The target is an RNase III domain-containing protein from the fungal group Agaricineae; the sequence here may be just one domain of it. The site combines a helical stretch with a nearby loop, and offers both nonpolar and charged side chains. The binder is a nanobody, or VHH, of 113 residues.

Target sequence: MQRSVVALIHSRDFSFALPPLTQRAWPMLCDDLDRERLEFLGDALIGSAISEILFHCRPNEGPGFYTNARMVLVANSTFAHLMQKVGLFELCGTAKKAGDAFETVLAAFHHEFGPQAFQTYLRKSFSPLIESVGSACDRYQCV

Starting binder: EVQLVESGGGVVQPGGSLRLSCVASRITYRLSWVAWYRQTPGNQRDWLATILRNGQKGYADSVKGRFTVSRDNAKNTVYLQMNSLRPEDTALYYCRDLSYDYWGQGTLVTVSS

Co-folded model of the target and the binder:
């Protein structure tokens, strides 16, 4: 699962963009306390949205698929690879900081544009990654 | 240890312009998610503008239309162009790399006749 997701992210055929942000989000992203709260919220929001997408897109999977797929798709390392793909961060530091920044940006997007726009963005942006996880699981036993 | 270094501060008349620069103290550190702040004595630092490595930018309402953040990735430098300066813009100006929480020491801007 994870190896195929990382390979897809860095392939030439995969494109990714961060969601649009407006004036109301930028102050929150630049305030220490707001940024910490956005990281906290973003972790839960992304996990919830990915779980819902998996539930609807993969209705006939066996035990453990949904837990294993979500664990890979919302891993901080997965977010760090996405941030590397968009050229936003130097990866000379830690994957944790890059992943935390991803969660912060997505939480700010949810805050500004609401849950429907957030779900739509994630469904569109993560659809290739979700397909990659499903193909890997179909070939190999998921644990 | 990485520190950011601001420059370009000085004294200017109302309506004037200044351009501030932000660089890293170490040549190997590439600026990423950079924000500008300013601070007056006895007050908190106010966010002004942010620029991401990919060129996306945002501004505080108080400076929108007057200040422009930009970057030159080949020179590893972030700029703050300040136009139509007012006495209320008098402050110590800081840059910050939000990815690793590095700060500069600040550069003083004074707007007075």
């Amino acid at each position: 699962m994870q190896r195929s997701v990382v390979a897809l992210i860095h392939s030439r055929d995969f494109s990714f963009a961060l969601p649009p942000l407006t004036q109301r989000a930028w102050p929150m992203l630049c305030d220490d306390l707001d940024r910490e709260r956005l990281e906290f919220l973003g972790d839960a929001l992304i996990g919830s949205a990915i779980s819902e997408i998996l539930f609807h897109c993969r209705p006939n999977e066996g035990p453990g698929f949904y837990t294993n797929a979500r664990m890979v798709l919302v891993a901080n390392s997965t977010f760090a690879h996405l941030m590397q793909k968009v050229g936003l961060f130097e990866l000379c530091g830690t994957a944790k900081k890059a992943g935390d920044a991803f969660e912060t940006v997505l939480a700010a997007f949810h805050h500004e544009f609401g849950p429907q726009a957030f779900q739509t963005y994630l469904r569109k942006s993560f659809s290739p990654l979700i397909e990659s996880v499903g193909s890997a699981c179909d070939r190999y036993q998921c644990v | 240890e990485v520190q950011l270094v601001e420059s370009g501060g000085g004294v200017v008349q109302p309506g004037g312009s200044l351009r501030l620069s932000c660089v890293a103290s170490r040549i190997t550190y590439r600026l990423s998610w950079v924000a500008w702040y300013r601070q007056t004595p006895g007050n908190q630092r106010d966010w002004l503008a942010t620029i991401l490595r990919n060129g996306q930018k945002g501004y505080a309402d108080s400076v929108k239309g007057r200040f422009t953040v930009s970057r030159d990735n080949a020179k590893n430098t972030v700029y703050l162009q300040m136009n139509s300066l007012r006495p209320e813009d008098t402050a110590l100006y800081y840059c910050r790399d939000l990815s690793y929480d590095y700060w500069g020491q600040g550069t003083l801007v004074t707007v007075s006749s």

Residues are numbered sequentially along each chain, not by an antibody scheme. All structures and binding effects here are predictions, and none has been measured.

At the start, binder W47, T50 and L52 gather around target W26. Binder R53 forms a salt bridge with target E90, and binder R96 with target D32. Each mutant is built on the best design so far, the current lead, and compared with it.

## Mutant 1: position 50

We try T to V at position 50, in CDR2; binding to the target rises, per the model. Both side chains rest against target W26 and C30. Valine has nearly threonine's shape, with a methyl in place of the hydroxyl, which probably suits these nonpolar neighbours better. Elsewhere, binder W33 trades target L29 for V105, and binder R53 and K57 gain hydrogen bonds to target G87 and Q23, respectively. This mutant becomes the current lead.

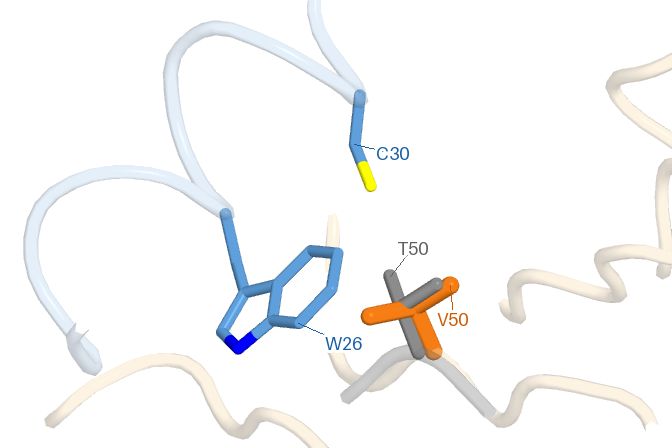
T to V at binder position 50 beside target W26 and C30, with the old side chain gray, the new one orange and target residues blue. In every panel, a dashed line is a polar contact in that particular model; the text follows the consensus of the predictions, so the two can differ.

## Mutant 2: position 53

With R to I introduced at position 53, in CDR2, predicted affinity falls. Arginine hydrogen-bonds to the backbone of target G87 and pairs with target E90. Isoleucine lies against target G87 and L88 but can make neither polar interaction, which may be the cost in this setting. We keep R53.

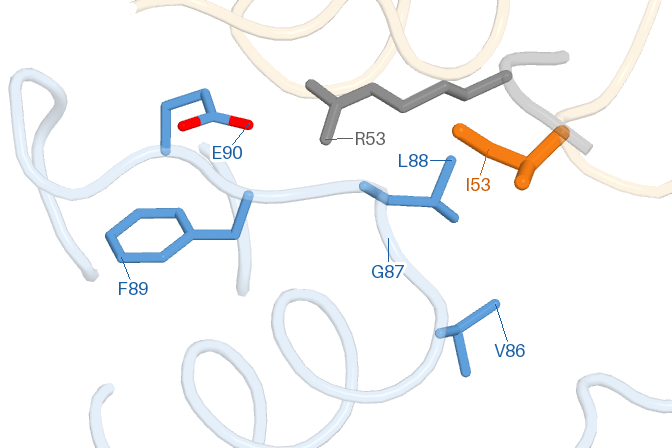
R to I at binder position 53, with target V86 through E90.

## Mutant 3: positions 32 and 99

Swap in S to M at position 32 (CDR1) and S to N at position 99 (CDR3), and the binder is expected to bind much like the current lead. Methionine settles against target L88, F89 and E90, which serine only grazes. N99 preserves the hydrogen bond to the target L88 backbone and the contact with F89. Binder R53 loses its polar links to target G87 and E90, so gains and losses may cancel. Neither change is kept.

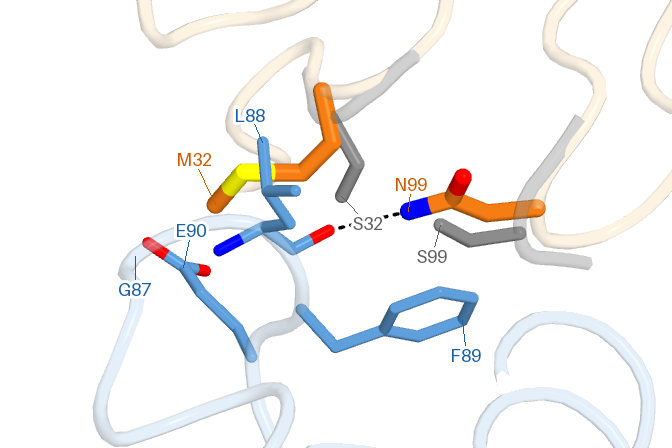
S to M at binder position 32 and S to N at 99, with target G87 through E90.

## Mutant 4: position 57

We try K to W at position 57, in CDR2; modelled binding rises. The backbone hydrogen bond to target Q23 stays, another forms with target W26, and the new residue leans on Q23. A broad, rigid ring plausibly covers this surface better than a flexible lysine does. The current lead now carries V50 and W57.

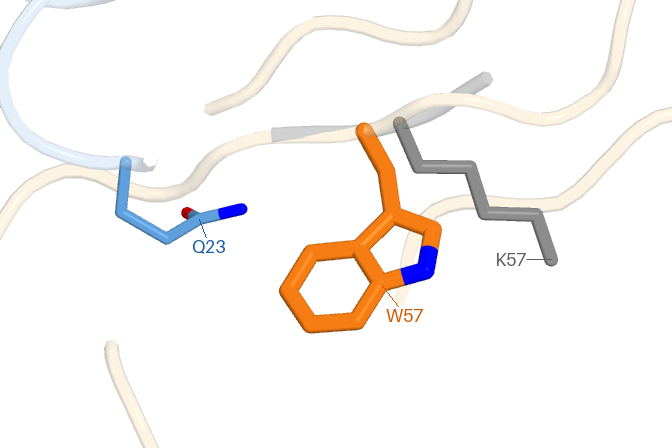
K to W at binder position 57, beside target Q23.

## Mutant 5: position 53

With R to E introduced at position 53, computed affinity falls sharply. The model cannot place this mutant reliably, so we have no new contacts to read. Arginine pairs with target E90, and putting a negative charge near that carboxylate probably turns attraction into repulsion. The change is discarded.

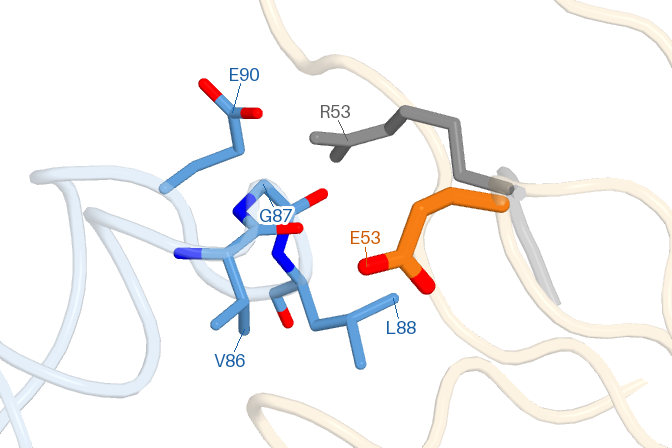
R to E at binder position 53, overlaid on the earlier pose, with target V86, G87, L88 and E90.

## Mutant 6: positions 96 and 100

Swap in R to H at position 96 and Y to F at position 100, both in CDR3, and the binder is predicted to be far weaker. Its placement is again uncertain. In the current lead, R96 pairs with target D32, despite the like charge of target R35 nearby. Binder Y100 spreads over target F89, E90, C92, G93 and K97, hydrogen-bonding to the E90 and G93 backbone. Histidine is shorter than arginine and mostly neutral, while phenylalanine lacks tyrosine's hydroxyl. Either loss could matter, and we keep neither change.

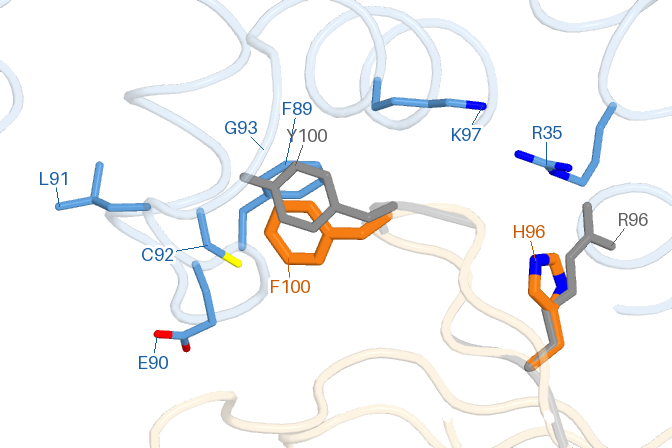
R to H at binder position 96 and Y to F at 100, overlaid on the earlier pose, with target R35, F89 through G93, and K97.

## Mutant 7: position 35

We try A to L at position 35, in CDR1; binding holds steady, per the model. Leucine reaches target C30, which alanine only brushes, and binder W33 picks up target A101. However, binder Y29 leaves target E90 and C92, and binder R30 no longer rests on E90. The added bulk seems to redistribute contact without net benefit, so A35 stays.

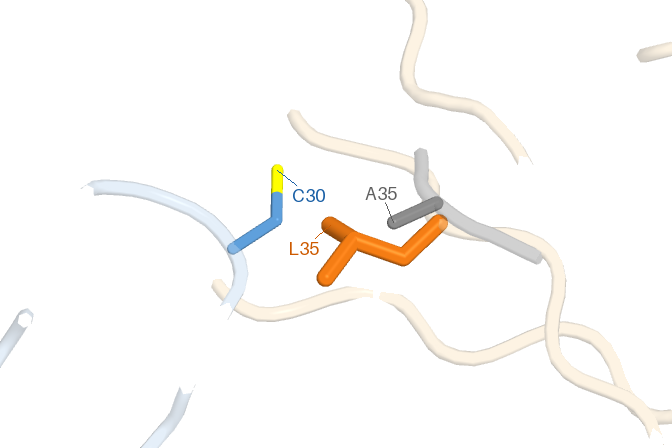
A to L at binder position 35, beside target C30.

## Mutant 8: positions 52 and 99

With L to F at position 52 (CDR2) and S to N at position 99 introduced, predicted affinity falls steeply. F52 touches target W26 and L88 just as leucine does, though its ring may fit less well. N99 stays against target F89 but loses the hydrogen bond to the L88 backbone. Mutant 3 tolerates N99, which casts suspicion on F52, but the background differs and neither change is isolated. Both are dropped.

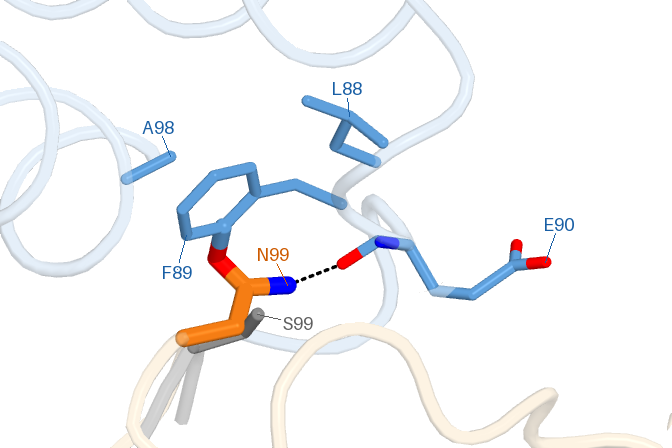
S to N at binder position 99, with target L88, F89, E90 and A98.

## Mutant 9: position 32

Swap in S to A at position 32, and the binder is modelled to bind about as well as the current lead. Serine's hydrogen bond to the target L88 backbone gives way to simple contact with that residue. The hydroxyl thus appears dispensable, but removing it gains nothing, and S32 stays.

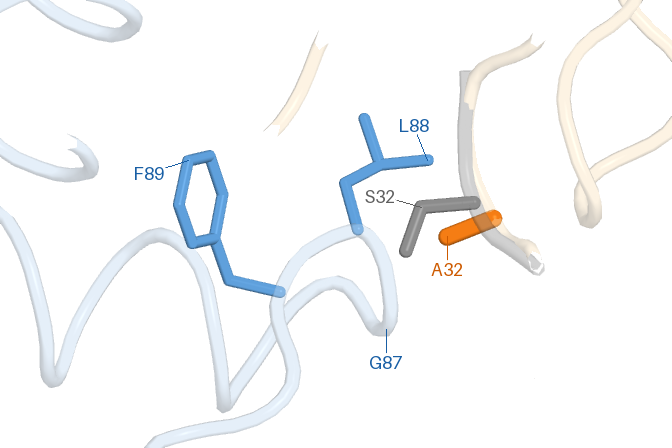
S to A at binder position 32, with target G87, L88 and F89.

## Mutant 10: positions 29 and 32

We try Y to V at position 29 and S to A at position 32, both in CDR1; predicted binding drops. Tyrosine lies against target E90 and C92, whereas the shorter valine makes no lasting contact. A32 again touches target L88. Binder R53 loses its polar links, and binder Y100 trades a hydrogen bond to target G93 for one to K97. Since A32 alone is neutral, V29 is the likely cause, perhaps through these wider shifts. The current lead stands.

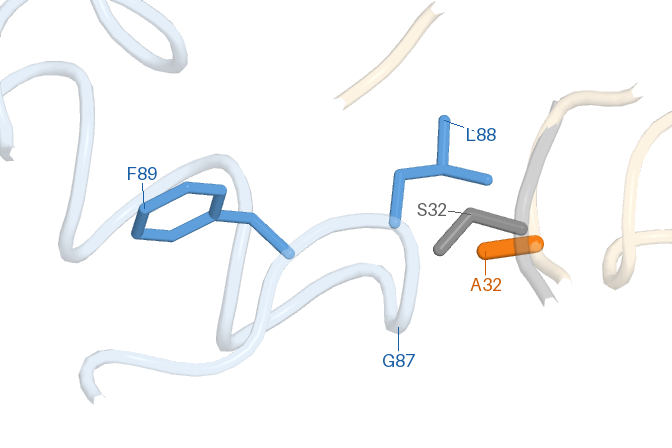
S to A at binder position 32 in this double mutant, with target G87, L88 and F89.

## Mutant 11: positions 53 and 54

With R to I at position 53 and N to T at position 54 introduced, both in CDR2, computed affinity rises. I53 only skims target G87 and L88, giving up arginine's hydrogen bond and salt bridge. T54 rests on target L88, where asparagine has no persistent contact. Binder Y29 leaves target E90 and C92, and binder Y100 stops lying against E90.

Recall that I53 alone lowers predicted binding in mutant 2. Threonine's methyl may compensate by fitting against target L88, but T54 is never tested alone, and W57 has also arrived since then. The pair joins the current lead.

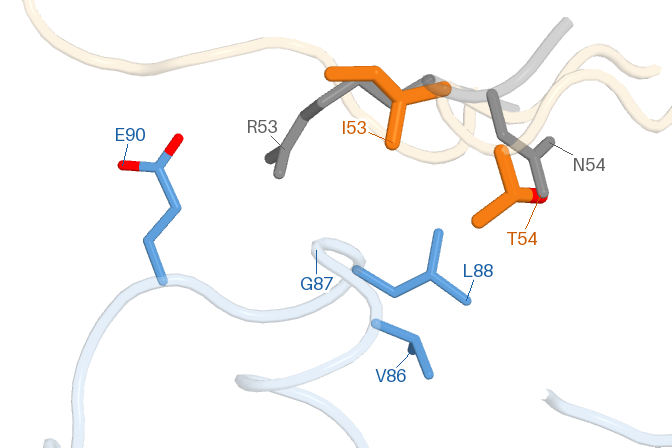
R to I at binder position 53 and N to T at 54, with target V86, G87, L88 and E90.

## Mutant 12: position 52

Swap in L to I at position 52, and the binder is expected to be weaker. Both isomers touch target W26 and L88, but binder T54 now leaves L88, and binder W57 no longer leans on target Q23. Isoleucine branches closer to the backbone and may nudge its neighbours out of place. We retain L52.

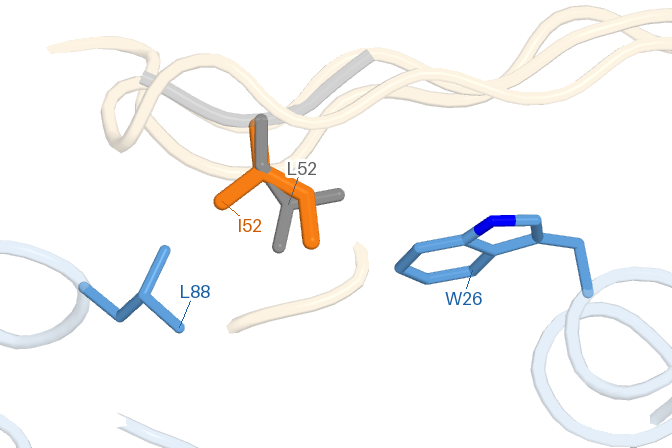
L to I at binder position 52, with target W26 and L88.

## Mutant 13: positions 58 and 99

We try G to P at position 58 (CDR2) and S to L at position 99; binding drops sharply, per the model. The binder shifts on the target. Proline meets target Q23, which glycine hardly reaches. L99 contacts target M83, L88 and A101, giving up serine's hydrogen bond to L88 and its contact with F89. Binder R96 and L98 gain target C30, and binder Y100 gains target L88, while binder S32 and W33 lose L88. Proline's rigidity or leucine's bulk could drive this rearrangement. Neither is kept.

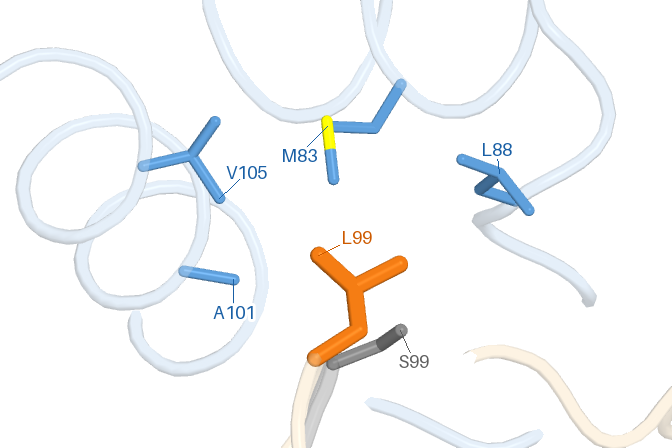
S to L at binder position 99, with the old binder overlaid on the new pose, near target M83, L88, A101 and V105.

## Mutant 14: positions 56 and 57

With Q to E at position 56 and W to K at position 57 introduced, both in CDR2, predicted affinity falls a long way. No dependable binding arrangement emerges. In the current lead, Q56 lies against target W26, and W57 engages target Q23 and W26. Lysine undoes the change from mutant 4, yet earlier designs dock with K57, so a new negative charge beside target W26 may contribute too. We discard both.

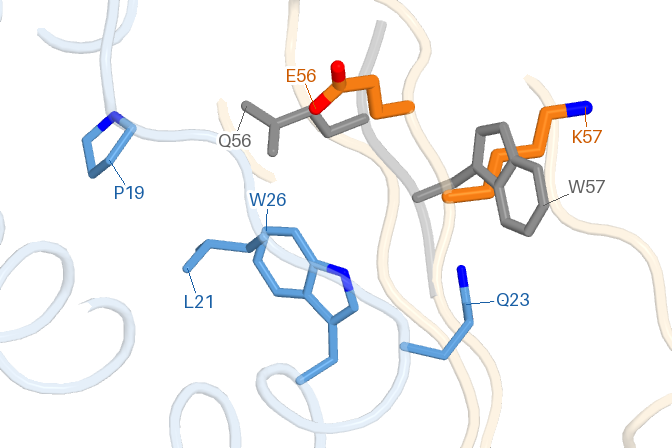
Q to E at binder position 56 and W to K at 57, overlaid on the earlier pose, with target P19, L21, Q23 and W26.

## Mutant 15: position 98

Swap in L to Y at position 98, in CDR3, and the binder is computed to be weaker. Tyrosine keeps contact with target R35 but loses the backbone hydrogen bond to it, instead touching target C30 and bonding to its backbone. Binder Y100 also leaves target F89. The larger ring may unsettle CDR3, so L98 stays.

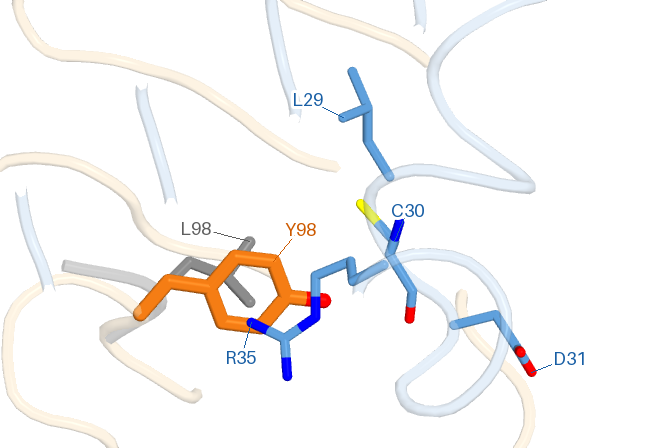
L to Y at binder position 98, with target L29, C30, D31 and R35.

## The final design

The best design is mutant 11, carrying V50, I53, T54 and W57, all in CDR2. It is predicted to bind far better than the starting binder, with a confidently modelled interface.

Final binder: EVQLVESGGGVVQPGGSLRLSCVASRITYRLSWVAWYRQTPGNQRDWLAVILITGQWGYADSVKGRFTVSRDNAKNTVYLQMNSLRPEDTALYYCRDLSYDYWGQGTLVTVSS

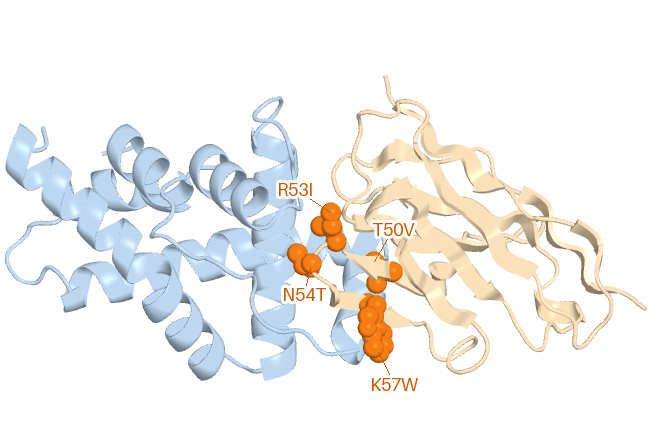
The final complex, with the target pale blue, the binder pale orange and side chains that differ from the start as orange spheres.

## What this target wants

The predictions favor nonpolar cover over target W26, C30 and L88, supplied by binder W33, W47, V50 and L52. Shape seems to matter: valine suits position 50, and leucine outperforms isoleucine at 52. They also favor tryptophan at 57, against target Q23, and isoleucine at 53 when accompanied by threonine at 54.

Polar interactions frame this patch. Binder R30 pairs with target E90, and binder R96 with target D32, while binder Y37 and S99 hydrogen-bond to the backbone of target C30 and L88, respectively. Binder L98 and Y100 lie against target R35 and K97, respectively. Position 32 tolerates alanine and position 35 leucine, without predicted gain.

The predictions argue against negative charge at 53, tyrosine at 98 and probably valine at 29. Also avoid the pairs H96 with F100, F52 with N99, P58 with L99, and E56 with K57, remembering that the cost within each pair cannot be assigned to one residue.